Target, a Cof-subfamily hydrolase (haloacid dehalogenase superfamily, subfamily IIB) from Bacillota: MNKIKLIASDLDGTLLTSQKEITPRLQKALTSIHEMGIFFVPSTGRPFAALPTCVKELPFLKYVITSNGAAVYDAEQKQNLFQSLLSAEAVEKTVKTVKGLPILTEFFIDGKAYISQDAYDNLSRYHLTDTHMKYTRATRIPLSDFWGALEKQKDILENINLVFSDMELKDHIWQTLKETGLASVTASSEKNIEVTSLMATKAHALSHLCGILDIPRGNVLALGDRDNDLPMLEFAGTGVAMENGEDHIKKVADFVTKSCDDFGAAIVLEQIIEKGELS

Starting design, a 92-residue minibinder: MKYTLKDVEGLTSRERYEKIKDYLLEIYSKEFDAKPEEVVELFKALGAELTEEQIEKIKNNPELVKKLKSYQVMFGDNPDFDGILTKVLRKS

A model of the two together, with the target as the first chain:
């Protein structure tokens, strides 16, 4: 059995209670893990800015896998250690598929979102709700030469977001982009498609971080509760599922701990503090 | 097949991955039409030491092939890619 040197943990449903808190028991365990020289790495779908205050304010927080693995943020240096960006080929194929169609197209660089000036000035064309239009005007940066700017920066795009008013068109575009195999194709709402790097996964981010830190997977413990955690649990030498997790995740994990509301993560950390490993 | 095991012999895991990455992504991008044999050869190029039993398990399970195609993208540059595959195949 290998002594644990790095612990990766999902937040929602794993490290955090259902009330989105870190319990005093878990806080104590996290402090002890840090004092032993063990890396603790939150692994979350959230961007760093959206982490709960209780997580952001952990005094020893250094590496955080953010945005489902699209980035690993270094909280000490206050910048990304690395990112998984869209390939130029994935960007080119996406543009060819959507340009000229009635699709609100947005691209992201350094966490900033851009749209065309024409779209910005004519948002009603896209049949958005009033709330969505206000959000778009408040958060998106209009560009007079949107497609030219996209082309010049096609190597540094984090995400392309596509917003649809025509759901048959959305279904067609979804299938077309998915069939390229060049990018991950997902949705956060009924009306959108998000196009991201194939490498933007928690598992890849953890594997790459371990390579940078020179930590073999046999010295890694991972905690999670859902499908997007599964590859991370299988990567780790010790994969731990939460009792509140899905049954198929628990079957694949090496261990099952109590639920996130029953000190599940703290119990695991306490065993590592005592014994250096789970048994 | 663009690469042979000879082309990656003696390389580090990162070097092997970088050398075959374009072909690996091409096989992935063909909408998962890659034959199990091609996937097995890529695993070997990434450092996997597959038994005949493991190769047969891969060849006889389309859902496993789909999963493992994504895992070679996620973990192909890891020096213990063989260990990851062994763990996954044990539980399949």
């Amino acid at each position: 059995m290998n002594k644990i040197k790095l612990i990766a943990s999902d937040l929602d449903g794993t490290l955090l209670t259902s009330q989105k808190e870190i319990t005093p028991r878990l806080q104590k365990a996290l402090t002890s893990i840090h004092e032993m020289g063990i890396f603790f790495v939150p692994s979350t779908g959230r961007p760093f800015a959206a982490l709960p205050t209780c997580v952001k304010e952990l005094p020893f927080l250094k590496y955080v896998i953010t945005s489902n693995g699209a980035a690993v943020y270094d909280a000490e240096q206050k910048q990304n250690l690395f990112q998984s960006l869209l390939s130029a080929e994935a960007v080119e194929k996406t543009v060819k598929t959507v340009k000229g169609l009635p699709i609100l197209t947005e691209f992201f660089i350094d966490g900033k979102a851009y749209i065309s000036q024409d779209a910005y000035d004519n948002l009603s064309r896209y049949h958005l709700t009033d709330t969505h239009m206000k959000y778009t005007r408040a958060t998106r940066i209009p560009l007079s030469d949107f497609w030219g700017a996209l082309e010049k920066q096609k190597d540094i795009l984090e995400n392309i977001n596509l917003v649809f008013s025509d759901m048959e068109l959305k279904d067609h575009i979804w299938q077309t982009l998915k069939e390229t195999g060049l990018a991950s194709v997902t949705a956060s709402s009924e009306k959108n498609i998000e196009v991201t790097s194939l490498m933007a996964t928690k598992a890849h981010a953890l594997s790459h971080l371990c390579g940078i830190l020179d930590i073999p997977r046999g010295n890694v413990l991972a905690l999670g509760d859902r499908d997007n955690d599964l590859p991370m649990l299988e990567f780790a030498g010790t994969g731990v599922a939460m009792e509140n997790g899905e049954d198929h995740i628990k079957k694949v994990a090496d261990f099952v701990t109590k639920s996130c509301d029953d000190f599940g993560a703290a119990i695991v950390l306490e065993q590592i503090i005592e014994k250096g490993e789970l048994s | 097949m663009k690469y042979t095991l000879k082309d990656v012999e003696g390389l580090t895991s990162r070097e092997r991955y970088e050398k075959i990455k374009d072909y690996l992504l091409e096989i992935y991008s063909k909408e998962f039409d890659a034959k199990p044999e091609e996937v097995v050869e890529l695993f070997k190029a990434l450092g996997a030491e597959l038994t005949e039993e493991q190769i047969e398990k891969i060849k006889n399970n389309p859902e496993l092939v789909k999963k493992l195609k994504s895992y070679q993208v996620m973990f192909g540059d890891n020096p213990d890619f063989d260990g990851i595959l062994t763990k996954v195949l044990r539980k399949s």

The site combined nonpolar target residues (L198, M199, A203, P231 and F235) with polar and charged ones, including H204, S207, H208, R217, E234 and D254. In the starting design, binder helix 1 lay against target loop residues G181, L198 and M199. Helix 4 set Y71, M74 and F75 around target P231, while the following loop and helix 5 reached target R217, F235 and D254.

Every structure and outcome here reflects a computer prediction of the interface, not a laboratory measurement. Each mutant was made from the best design up to that point, called the parent sequence, and compared with it. All replacements were in the binder.

## Mutant 1: L25F

Following L25F, the complex was predicted to be far less stable. L25, in helix 1, had only grazed target L198, and with phenylalanine there the binder could not be placed reliably. The larger, rigid ring may have disturbed how the helix sat, but such a light contact did not explain the size of the loss.

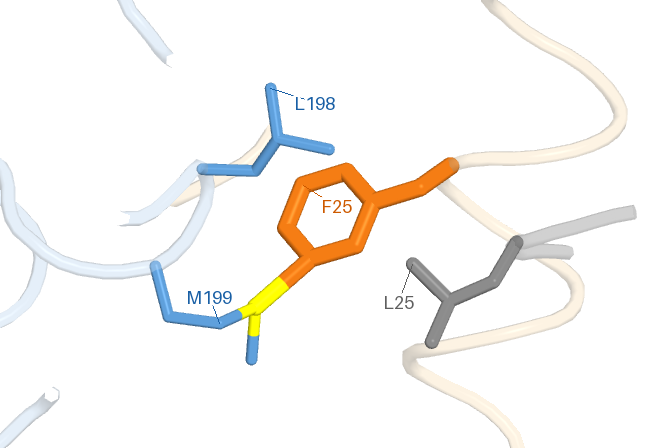
L25F near target L198 and M199, with the old side chain in gray, the new one in orange and target residues in blue. In every panel, a dashed line is a polar contact in that particular model; the text counts only contacts that most of the models share.

## Mutant 2: F32N

F32N seemed to enhance predicted affinity, and it entered the parent sequence. Neither residue at this binder loop position kept up any contact with the target, so the interface offered no explanation. Possibly a small polar residue suited the loop better than a hydrophobic ring.

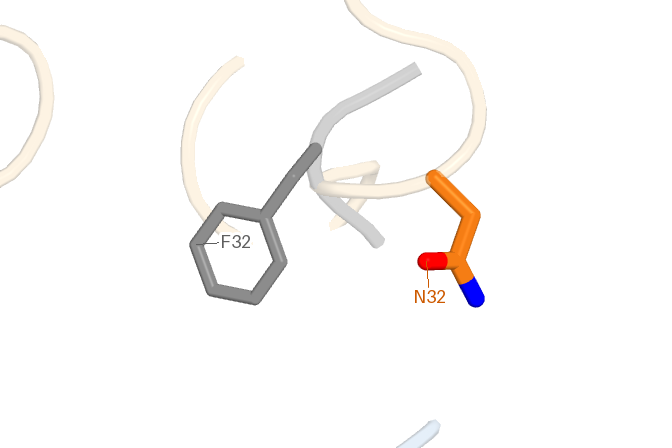
F32N, with no target residue near enough to be drawn.

## Mutant 3: K87Q

Against the parent sequence, the K87Q variant lost heavily on predicted affinity. K87, in helix 5, had formed a salt bridge with target D254, hydrogen-bonded to the A236 backbone and rested against E234. The mutant had no dependable binding mode. Glutamine removed a like charge near target R217, but the lysine's attraction to D254 probably mattered more.

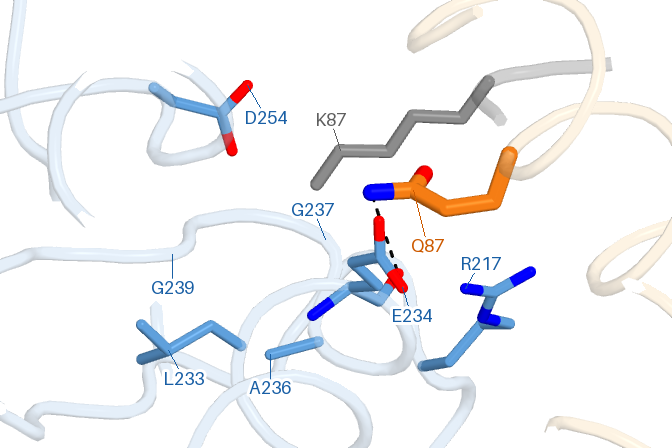
K87Q among target residues including R217, E234, A236 and D254.

## Mutant 4: M74L

With M74L, the modelled complex was much less stable. M74, in helix 4, had lain against target T201 and P231, with its backbone hydrogen-bonded to H204. No convincing placement emerged for the mutant. Leucine is also hydrophobic but is branched and shorter, which suggested that shape or reach counted here.

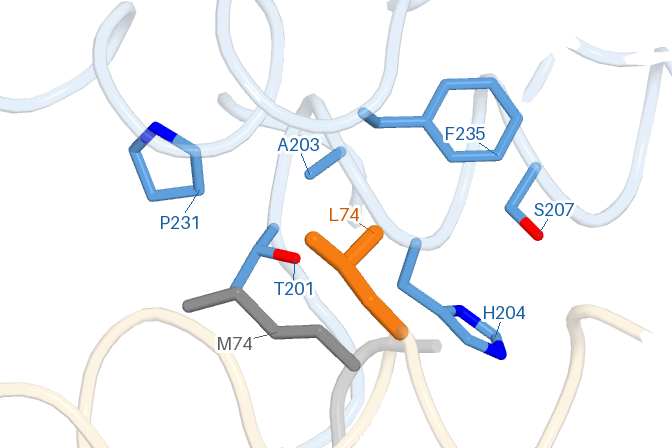
M74L beside target residues including T201, H204 and P231.

## Mutant 5: D77E

D77E appeared to raise computed affinity and joined F32N in the parent sequence. Binder loop residue D77 had only brushed target H204, S207 and H208, whereas E77 hydrogen-bonded to H208 and lay against it. The extra methylene probably brought the carboxylate within reach of the histidine, outweighing the loss of the backbone hydrogen bond from binder M74 to target H204.

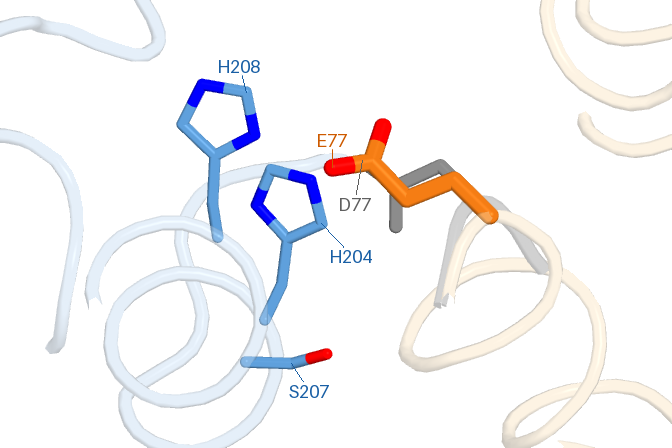
D77E with target H204, S207 and H208.

## Mutant 6: S29A+Y71D+F75L

Compared with the parent sequence, S29A+Y71D+F75L fell far behind on predicted affinity. Binder S29 had touched target G181, Y71 had engaged P231 and E234, and F75 had sat among A203, S207, P231 and F235. The mutant's position on the target was uncertain. Removing both rings and putting an acid near target E234 were plausible causes, though the replacements could not be judged separately.

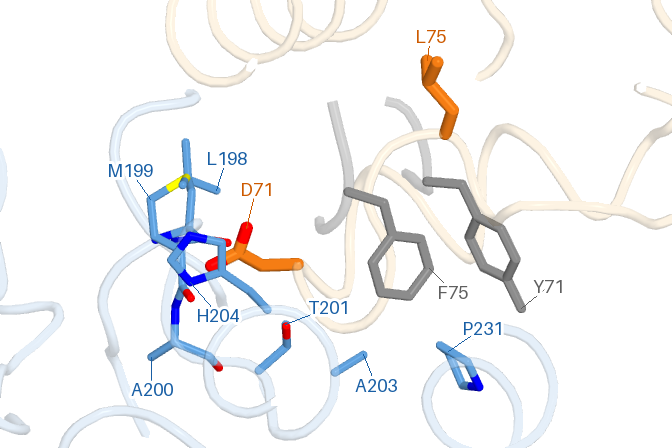
F75L and Y71D laid onto the earlier design's pose, near target M199, T201, A203 and P231.

## Mutant 7: Y17W+K67E+N78H

After Y17W+K67E+N78H, the complex was expected to be far less stable. Binder Y17 had leaned on target M199, K67 had formed a salt bridge with E234, and N78 had skimmed S207, R217 and F235. No trustworthy arrangement was found. Reversing the charge facing target E234 probably hurt, but either of the bulkier side chains could also have contributed.

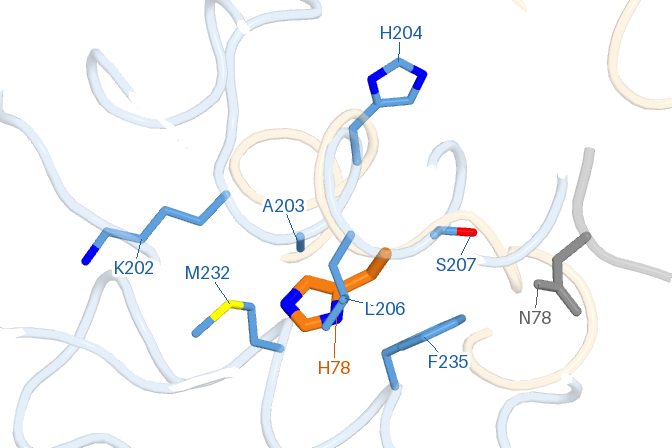
N78H superimposed on the earlier design's pose, near target H204, S207 and F235.

## Mutant 8: Y71G

Y71G seemed to diminish predicted affinity sharply. This helix 4 tyrosine had covered target P231 and E234 and hydrogen-bonded to the latter, and without it the binder found no clear seat. Glycine removes the whole side chain and also tends to loosen helices, so both effects may have been involved.

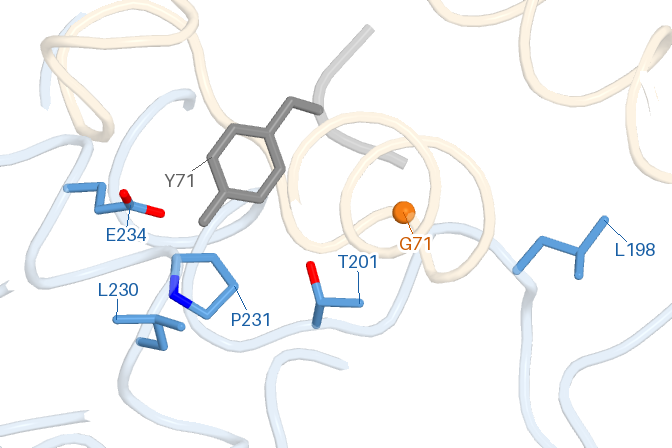
Y71G laid onto the earlier design's pose, near target L230, P231 and E234.

## Mutant 9: Y71F+V73I+G83E

Against the parent sequence, Y71F+V73I+G83E lost by a wide margin on modelled affinity, and its binding mode was unresolved. Y71F removed the hydroxyl available to bond with target E234, V73I added bulk against target M199, and G83E put an acid where glycine had just reached target R217. The hydroxyl was a reasonable suspect, but this mutant did not isolate it.

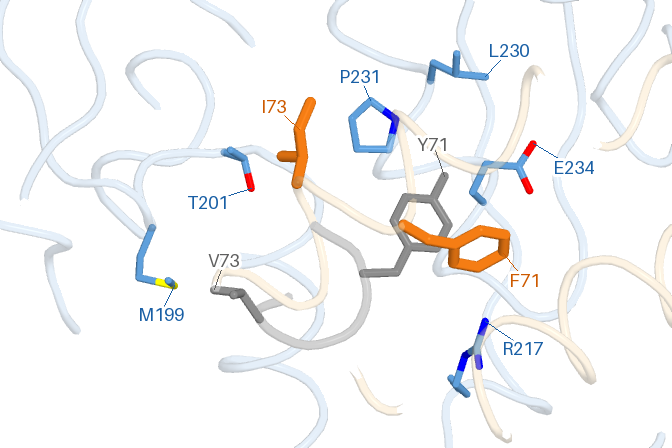
Y71F and V73I with target residues including M199, P231 and E234.

## Mutant 10: M74F

Following M74F, the computed complex was far less stable. Binder M74 had fitted against target T201, H204 and P231, while F74 made only glancing contact with target F235. That suggested the binder had shifted because, in this sequence background, the rigid ring was not accommodated where the flexible methionine had been.

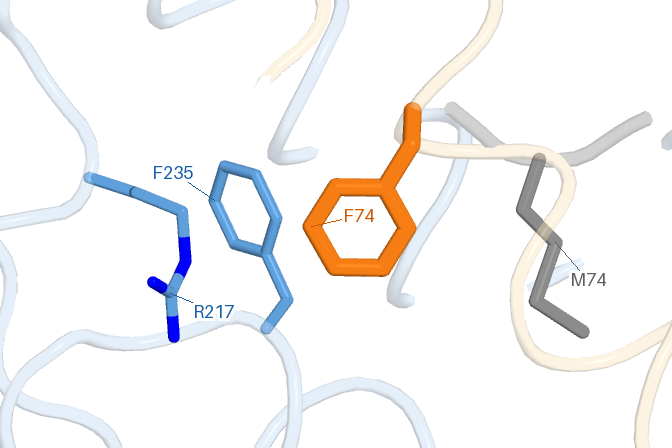
M74F near target R217 and F235, with the old binder laid onto the new pose.

## Mutant 11: L25E+Y28L+V73I

L25E+Y28L+V73I appeared to cut predicted affinity severely. In the parent sequence, binder L25 lay against target L198 and M199, with Y28 also on L198 and V73 on M199. The mutant could not be positioned with any certainty. A carboxylate would be poorly suited to that greasy patch, although the other replacements may have shared the blame.

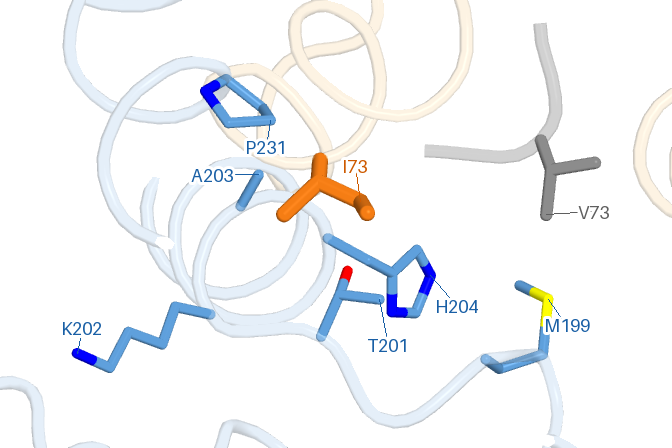
V73I superimposed on the earlier design's pose, near target M199, T201 and H204.

## Mutant 12: K69I

Set against the parent sequence, K69I lost on predicted affinity. Neither side chain at this helix 4 position held a lasting target contact. Elsewhere, binder S29 gained contact with target L198, and binder Y17 lost its contact with M199. The effect therefore looked indirect, perhaps through a shift of helix 1.

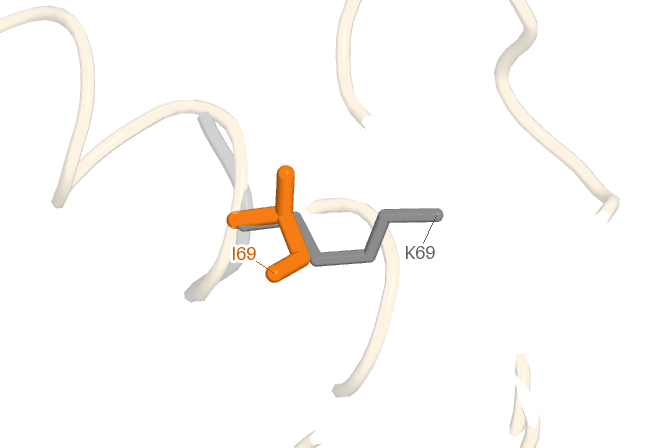
K69I, with no target residue close enough to appear.

## Mutant 13: E77K+I84Y+V88T

With E77K+I84Y+V88T, the complex was predicted to be much less stable and had no well-defined geometry. E77K reversed the charge of the residue bonded to target H208. I84Y put a large ring where isoleucine had met target R217 and F235, and V88T made the side chain against target E234 more polar. Any of these could have been responsible.

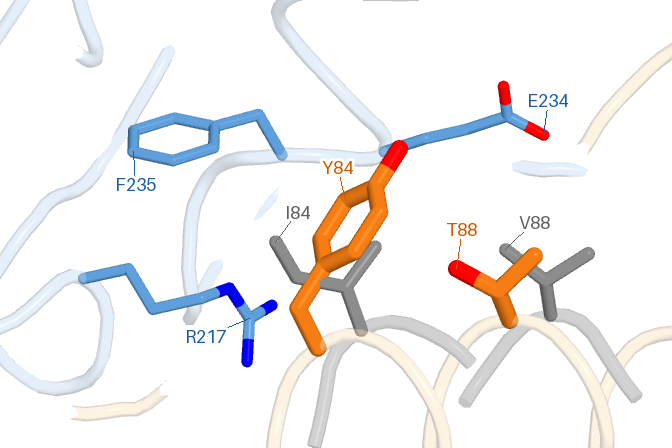
I84Y and V88T with target R217, E234 and F235.

## Mutant 14: F75I

F75I seemed to lower computed affinity greatly. The helix 4 phenylalanine had spanned target A203, S207, P231 and F235, and the mutant had no reliable placement. A smaller, β-branched side chain probably could not fill that space or reproduce the contact between aromatic rings, despite being hydrophobic.

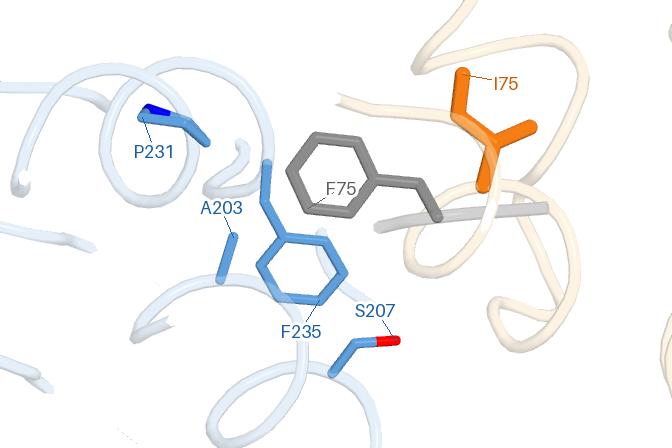
F75I with target A203, S207, P231 and F235.

## Mutant 15: K91N

Relative to the parent sequence, K91N lost badly on predicted affinity. Asparagine preserved the hydrogen bond from this helix 5 position to the backbone of target V252, although binder M74 lost contact with target T201. Those changes hardly explained so large a drop. The positive charge may have helped near target D254, with which K91 had paired in the starting design.

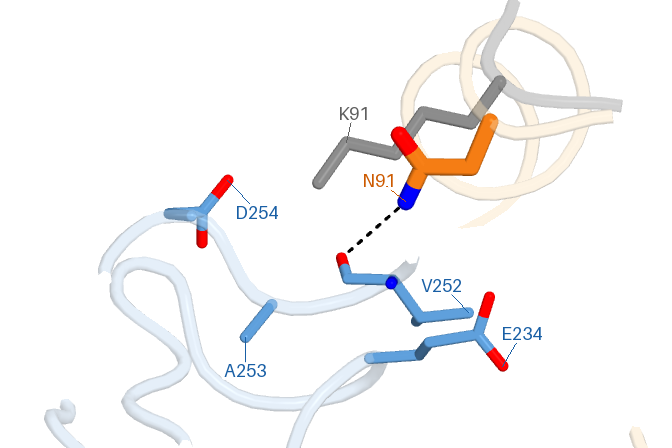
K91N with target E234, V252, A253 and D254.

## Mutant 16: M74F+I84V+L85I

Following M74F+I84V+L85I, the complex was predicted to be more stable, and all three replacements entered the parent sequence. F74 kept methionine's contacts with target T201, H204 and P231 and added A203. V84 still met target R217 and F235, while I85 had no persistent target contact.

In the binder loop, N78 gained a hydrogen bond to the backbone of target S207 and contact with F235. Binder D80 lost its salt bridge to target R217 but came against P216. Since M74F alone had fared so poorly, one or both helix 5 replacements probably let the binder settle in a way that accommodated the ring.

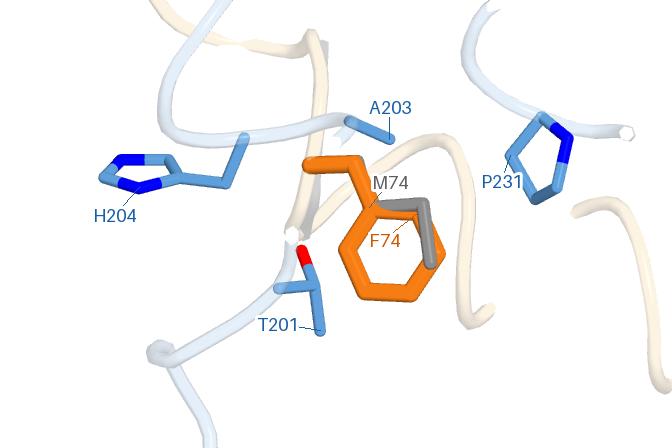
M74F with target T201, A203, H204 and P231.

## Mutant 17: Y28P+E31Q+K67R

Y28P+E31Q+K67R appeared to diminish modelled affinity drastically, leaving no credible binding mode. Y28P exchanged the ring on target L198 for a residue that tends to break helices. E31Q removed the charge paired with target K178, and K67R kept the charge facing target E234 but altered its geometry. Proline seemed the likeliest culprit, though it was not tested alone.

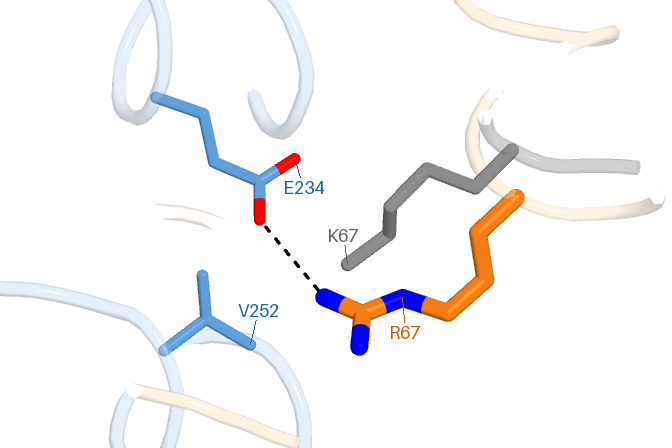
K67R with target E234 and V252.

## The resulting design and what the target wants

The best design was mutant 16, which carried F32N+M74F+D77E+I84V+L85I relative to the start and was predicted to bind far better than the starting design.

Final sequence: MKYTLKDVEGLTSRERYEKIKDYLLEIYSKENDAKPEEVVELFKALGAELTEEQIEKIKNNPELVKKLKSYQVFFGENPDFDGVITKVLRKS

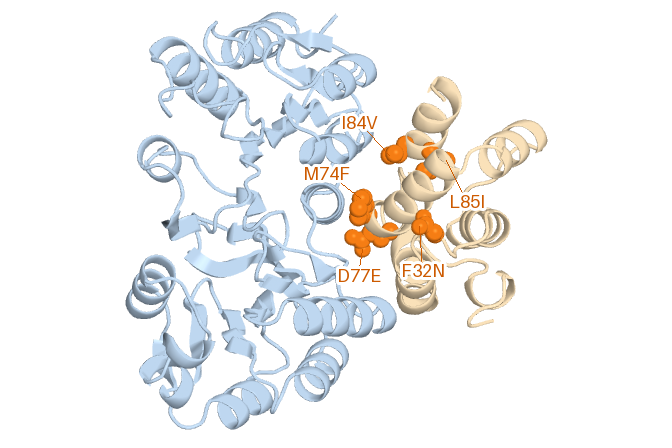
The whole final complex, with the target in pale blue, the binder in pale orange and side chains that differ from the start as orange spheres.

The predictions favored large side chains on binder helix 4 around target P231: tyrosine at 71, bonded to target E234, and phenylalanine at 75, against target A203 and F235. Position 74 accepted methionine but not leucine, and phenylalanine was favored there only alongside I84V+L85I. Binder Y17, L25, Y28 and V73 covered target L198 and M199, although the evidence for their preferences came mostly from combined replacements.

Around that core, the predictions favored glutamate at 77 to reach target H208, lysines at 87 and 91 near target D254, and asparagine over phenylalanine at noncontacting position 32. The salt bridges from binder K67 to target E234 and from binder E31 to target K178 were present in the best design, but neither was tested alone.

The predictions argued against shrinking the aromatics at 71 and 75, neutralizing the lysines at 87 and 91, and introducing phenylalanine at 25 or isoleucine at 69. They also favored judging packing replacements together, because the same ring at 74 appeared in both a large loss and the best design.